The binder covered a patch of a bacterial DinB family protein where helices meet an extended loop, a surface of lysines and arginines mixed with acidic and nonpolar residues.

Target sequence: MSPKKSAKKNAARKKPAAKRSASKAPDDARTFLRHSVATLAYRCGKATRGAPPEFAEFKAGPTTRTPIQILAHIGDLLDWALSQAEGKERWRNATPLPWEDEVKRFHAALKRFDTYLASKKTLHKPAERMFQGAIADSLTHTGQITMLRRLAGSHVRGENYSRADIRMGRVGADQSPPPERSEFD

Starting sequence of the 88-residue minibinder: GLTTAERFARHVREAERKSPELSAILDRLENARNRKEASEIALELYSAAMEKNGDLARLAAVYGVDVEQSPEGLAELKRILREARAQN

Folding the sequences together gives this model.
Amino acid sequence: MSPKKSAKKNAARKKPAAKRSASKAPDDARTFLRHSVATLAYRCGKATRGAPPEFAEFKAGPTTRTPIQILAHIGDLLDWALSQAEGKERWRNATPLPWEDEVKRFHAALKRFDTYLASKKTLHKPAERMFQGAIADSLTHTGQITMLRRLAGSHVRGENYSRADIRMGRVGADQSPPPERSEFD
Amino acid sequence: GLTTAERFARHVREAERKSPELSAILDRLENARNRKEASEIALELYSAAMEKNGDLARLAAVYGVDVEQSPEGLAELKRILREARAQN
């Protein structure tokens, strides 16, 4: 059995070019992290948009956090992520601001982190670890907020986020509307 | 309880008394020429205050968003800064 035959079969079955394209390896990890920040801006922005005033203190059960506690925690996670990137890792607990202010703080914290990621400054922690911790936690917490919206009677529609107009660097509250026919109940 | 503006003013006064660095940034923010410049300085304040005055940092984030949203947000920020700093 010649090595050429095995290499051709392996190459044809796996398409070496596609595998080489997938080598968006650790040197691209910063770019993926930055896109995940934009994804969080879109998804958590949607989760918070249109919440009635009383939602902030909604208590779904004795062991659940309120939406304002969860949102403030997301802001703290994002400040923590930037501190990791800067090599000055520090966790801070802060008393939550009012709901509307925590929404603004959330987007500002994302903007600070995005700006750092867009720069040439050193990442003092691997990008995948900052995704694994702060960003993934924040996405989980975003899901908790959307579930609480449904339980509180002010639901956010489901969306096929793979079709969302998420753009790296766009982390403010002004996001594109969901594409036509991408939302569901 | 204290409004967001009253909390901000209190932390501005404390930062100016304790930190020449933060005082300089607050002075630049008060004198920003337009909303874009003010928004950029507010993010700078957010970052500079995180180590020593996390409440100021978070409130700088709030006002950075407000100035980006409207000229009225910028005018209000400048009013608060001027009044708070005059009391020091």

Every structure and effect on binding described here came from computation, not experiment.

At the start, the binder's third helix set L43 against the target's K111, Y46 and M50 against D79, S47 against R112, and E51 against R90 and R92. Its fourth helix ran along the target from A94 to R105. Each step changed the template, meaning the best design so far.

The first step combined S47E and V65W, and next to the template this variant was predicted to bind far worse. The tryptophan reached beyond the target's K104 to H107, A108 and G172, but the glutamate lost serine's hydrogen bond to R112 and sat near the target's E86. Charge repulsion, added bulk or both may have been responsible.

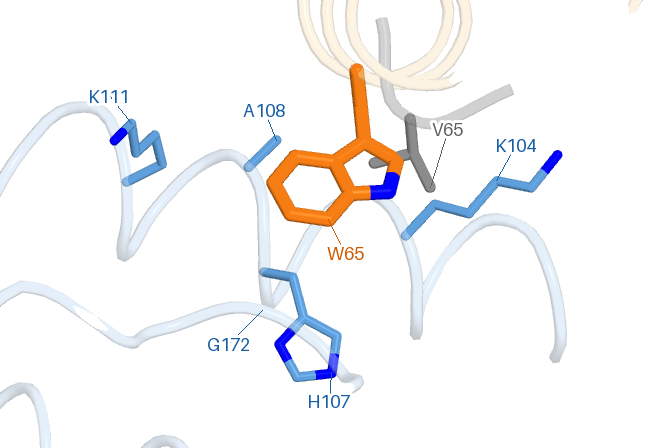
V65W beside target K104, H107, A108, K111 and G172, with the old side chain gray, the new one orange and target residues blue. Throughout, dashed lines are the polar contacts of just the one model drawn; the text counts only contacts that most of the models share.

The binder with M50Q was expected to bind about as avidly as the template. Glutamine traded methionine's packing for a hydrogen bond to the target's D79 and kept the backbone bond to R92, apparently an even exchange. Methionine stayed.

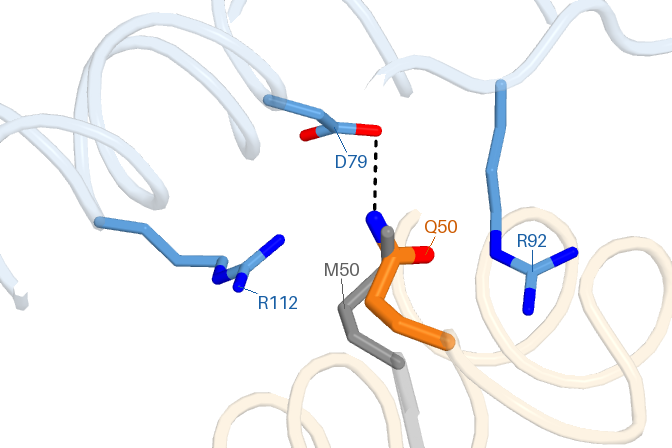
M50Q with target D79, R92 and R112.

With E51Q and L59Y, the modelled binder engaged the target far less strongly. Position 51 gave up salt bridges to the target's R90 and R92, the tyrosine pressed against L97 and hydrogen-bonded to D101, and the binder shifted. Its Y46 lost packing against the target's D79 and A108, so the new contacts may have come at the expense of established ones.

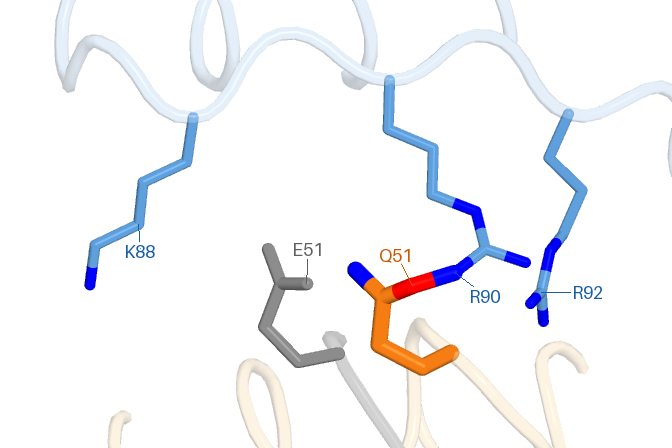
E51Q with target K88, R90 and R92.

For L43F, the call was that predicted binding went up. Leucine had rested on the target's K111, whereas the ring covered A108 too, plausibly because alanine's small side chain leaves room for a broad nonpolar partner. Elsewhere, the binder's E68 gained a salt bridge to K111 and its E51 lost one to R92. F43 entered the template.

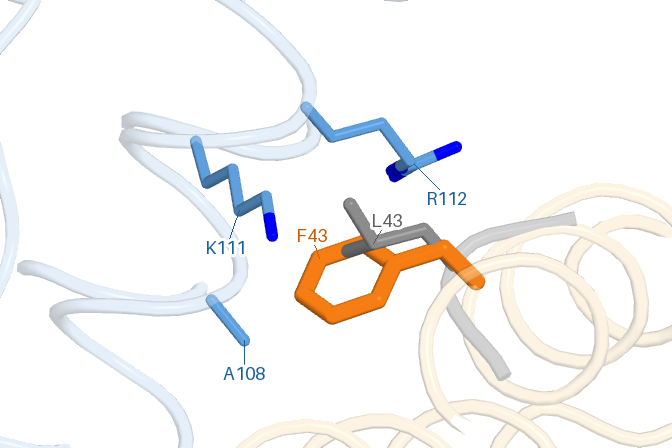
L43F with target A108, K111 and R112.

Placed in this template, S47T and D66E shifted computed binding unfavorably. Threonine kept the hydrogen bond to the target's R112, and glutamate kept the salt bridge to K104. However, the longer acid also approached the target's D101, a possible source of repulsion.

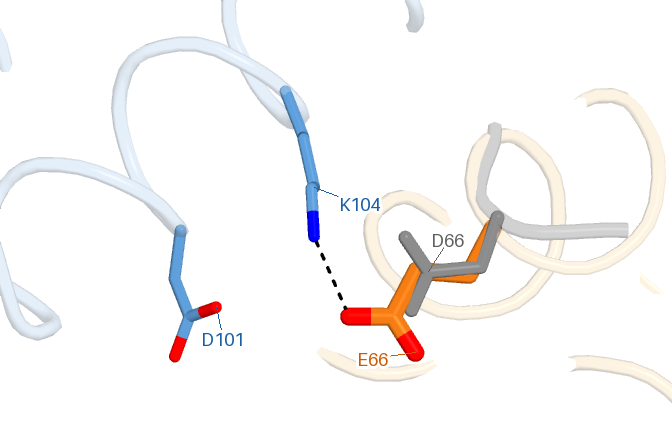
D66E with target D101 and K104.

Compared with the template, the L59I variant was predicted to bind about equally well. Leucine had only grazed the target's L97, and isoleucine settled against it, but this small nonpolar contact seemed to add little. The change was set aside.

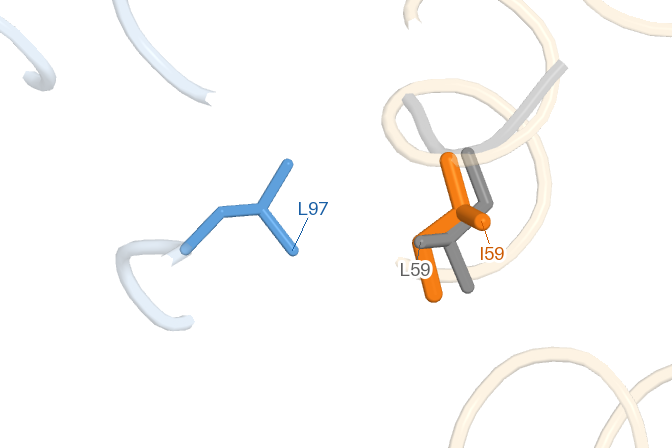
L59I with target L97.

A binder carrying F43D and D66M was expected to bind much less avidly. Aspartate replaced the ring's packing with a salt bridge to the target's R112, while methionine lay against K104 with no charge to pair with it. The binder moved, and its Y46 came away from the target's A108 and A109. Either change could have contributed.

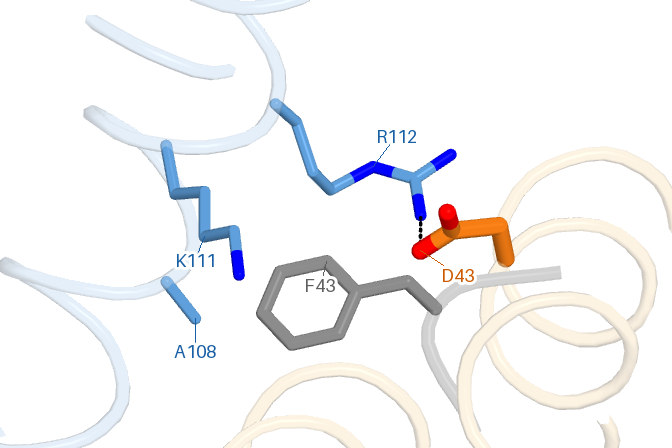
F43D with target A108, K111 and R112.

The variant with G54P and A61G engaged the target more strongly in the model. Proline leaned on the target's R92, which glycine had hardly reached, while position 61 lost its packing against R105. The binder's F43 also gained contact with the target's R112. Proline may have steadied the fourth helix, or losing a methyl group may have eased the fit. Both changes were carried forward.

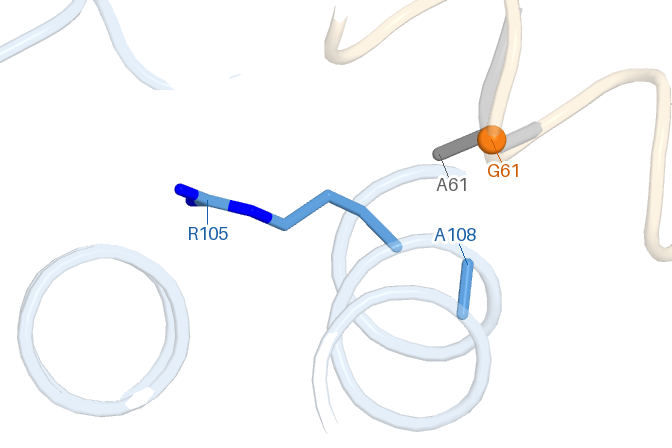
A61G with target R105 and A108.

For F43D with S47D, predicted binding was sharply down. The aspartates formed salt bridges to the target's K111 and R112, respectively, but the ring's cover over A108, K111 and R112 was gone. Exposed ion pairs often repay little of the cost of shedding water, which may explain why complementary charge was a poor substitute.

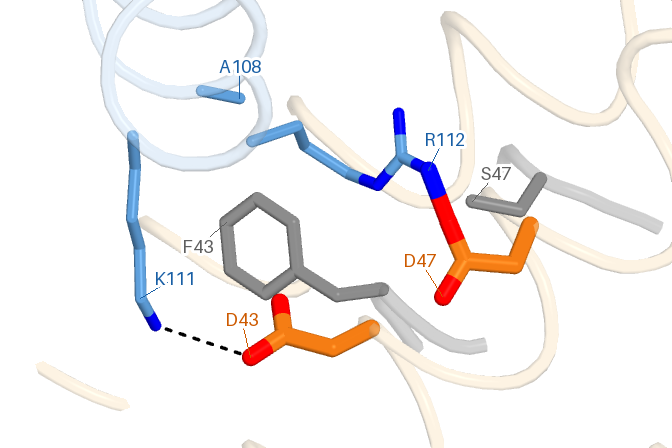
F43D and S47D with target A108, K111 and R112.

Introducing E51R and V65A moved computed binding far in the unfavorable direction. Arginine replaced salt bridges to the target's R90 and R92 with a positive charge near R90. Alanine still touched the target's K104 but lost valine's contact with A108. Both repulsion and thinner packing were plausible costs.

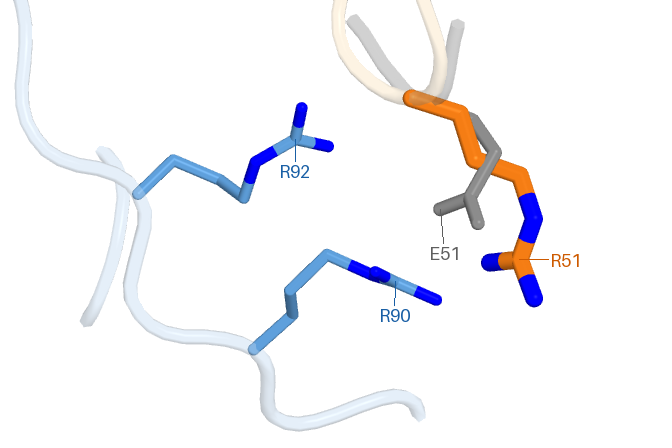
E51R with target R90 and R92.

Next to the template, F43E alone was predicted to bind far worse. Glutamate lay along the target's R112 and paired with it, but left A108 and K111. The binder's Y46 also lost packing, and its S47 lost a hydrogen bond. This isolated change suggested that the ring helped position its neighbors as well.

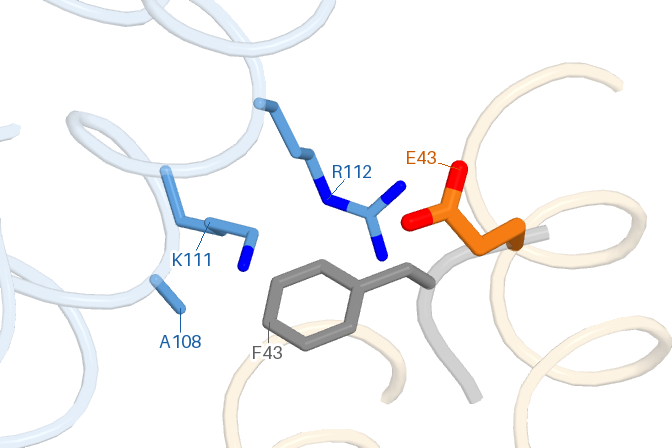
F43E with target A108, K111 and R112.

The binder with F43D and N88Q was expected to bind less avidly. Aspartate again exchanged the ring's packing for a salt bridge to the target's K111. The binder's terminal residue 88 made no lasting contact in either form, so the missing ring was the likelier cause.

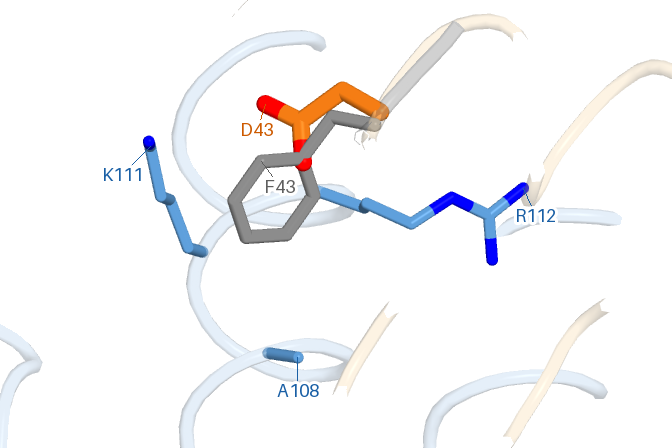
F43D with target A108, K111 and R112.

In the model, the L2E variant engaged the target about as strongly as the template did. Neither side chain at this loop position held on to the target, which fitted the outcome. Leucine was retained.

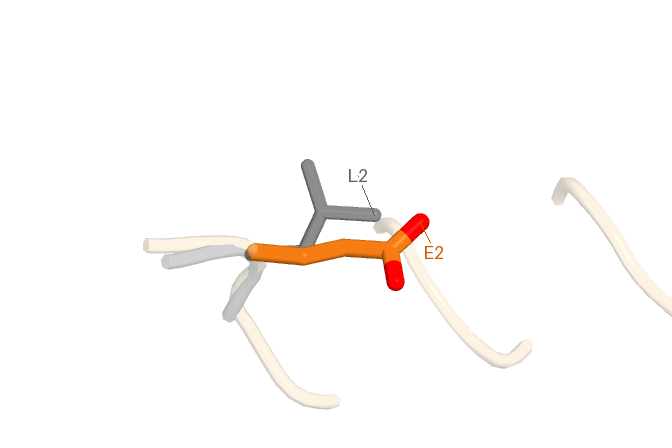
L2E, with no target residue near enough to draw.

The prediction for R7K with E51Q was that binding stayed flat, and neither was adopted. Lysine lost only arginine's faint touch on the target's T95 to L97. Glutamine gave up the salt bridges to R90 and R92 but hydrogen-bonded to R92. Those bridges therefore looked dispensable, casting suspicion on L59Y in the earlier pairing, although the template had since changed.

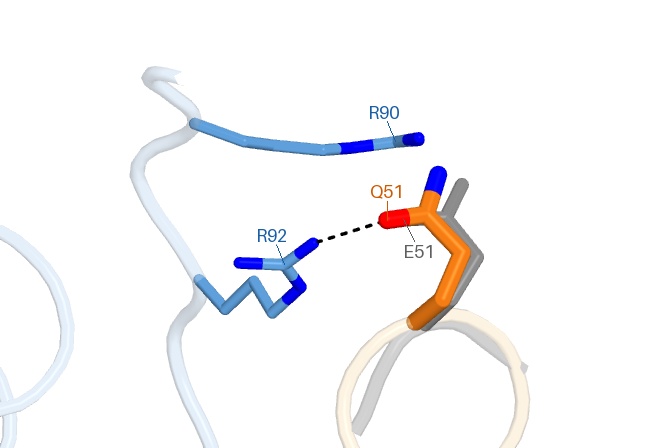
E51Q with target R90 and R92.

Together, Y46E and M50W shifted computed binding very unfavorably. Glutamate paired with the target's R112 but lost tyrosine's hydrogen bond to D79 and its broad packing, while tryptophan lay on R92 instead of D79. The binder slid, pulling its F43 off the target's A108 and K111 and its S47 off R112. The pair seemed to have unseated the third helix.

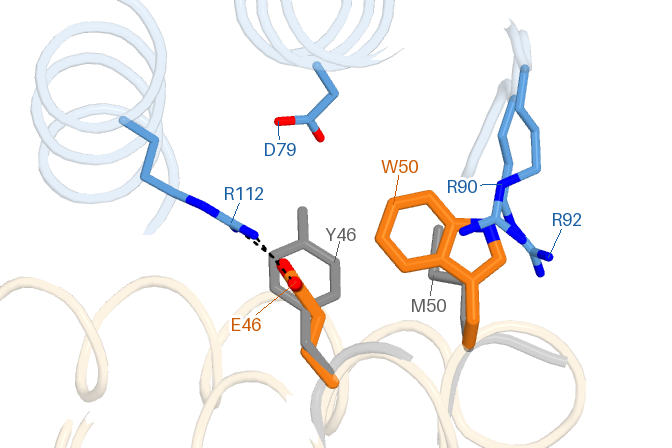
Y46E and M50W with target D79, R90, R92 and R112, the old binder laid onto the new pose.

Against the template, the variant with S47A and G61A was predicted to bind far worse. Without its hydroxyl, position 47 could not hydrogen-bond to the target's R112. The restored methyl at 61 only brushed R105 and A108, and the binder's V65 lost its hold on A108. The missing bond, altered helix seating or both could have mattered.

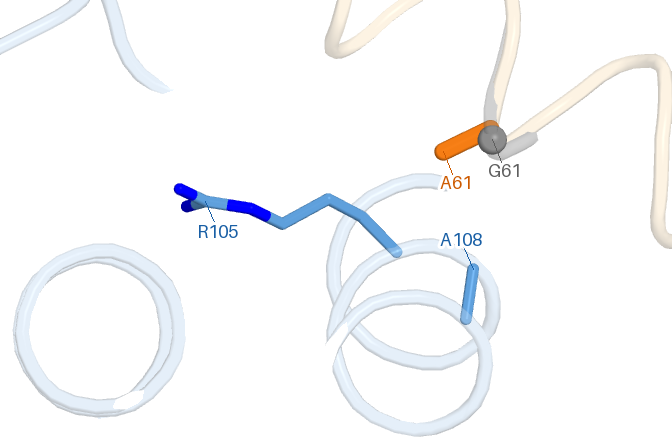
G61A with target R105 and A108.

With L59I and D66A, the binder was expected to bind more avidly, and it became the template. Isoleucine maintained packing against the target's L97, and alanine touched K104 without the former salt bridge. The binder's R7 and D55 gained hydrogen bonds to the target backbone at P96 and T95. Since L59I alone had been neutral on an earlier template, removing an acid near the target's D101 may have helped, but D66A was never tested alone.

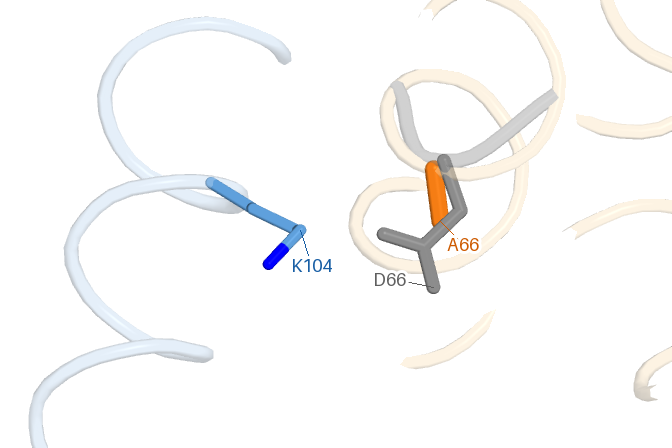
D66A with target K104.

The variant with R58Y and V62K was computed to engage the target far less strongly. Arginine had bonded to the target's A94 and T95 backbone and paired with E102, while valine had nestled among D101, K104 and R105. Tyrosine cannot form that salt bridge, and lysine could repel its basic neighbors, but the variant could not be placed reliably, so these explanations remained conjecture.

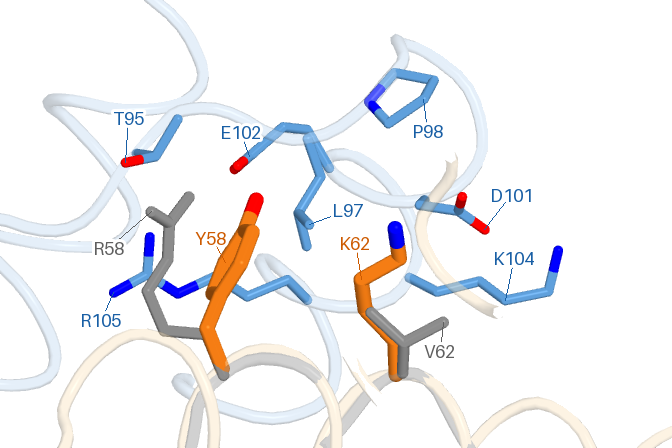
R58Y and V62K laid onto the earlier design's pose, with target T95, L97, P98, D101, E102, K104 and R105.

The best design overall carried L43F, G54P, L59I, A61G and D66A. It had a confidently modelled interface and was predicted to bind far better than the start.

Final sequence: GLTTAERFARHVREAERKSPELSAILDRLENARNRKEASEIAFELYSAAMEKNPDLARIAGVYGVAVEQSPEGLAELKRILREARAQN

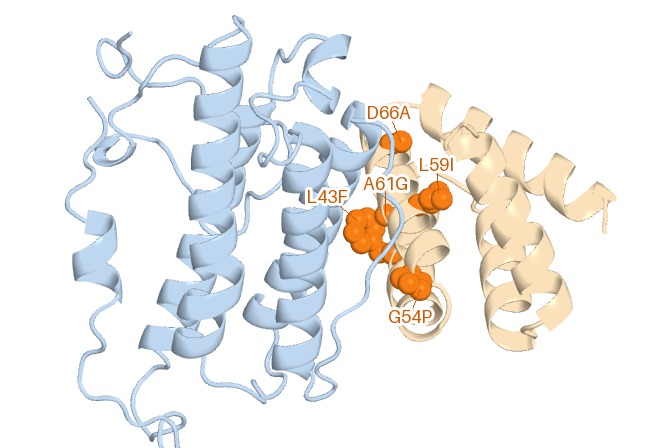
The final complex, with the target pale blue, the binder pale orange and side chains that differ from the start as orange spheres.

On the binder's third helix, the predictions favored an aromatic ring at 43 over the target's A108, K111 and R112, tyrosine at 46 bonding to D79, and serine at 47 bonding to R112. Position 50 accepted methionine or glutamine. On the fourth helix, they favored arginine at 58 linking the target's loop to E102, compact nonpolar side chains at 59, 62, 65 and 66, and proline at 54 together with glycine at 61. The evidence was firmest at 43, since most other changes came in pairs.

The predictions argued against acids at 43 and, less directly, against acids at 46 or 47, positive charge at 51 or 62, and large aromatics at 50, 58, 59 or 65. Although this surface was rich in lysine and arginine, they generally favored packing against those long side chains over adding salt bridges to their tips.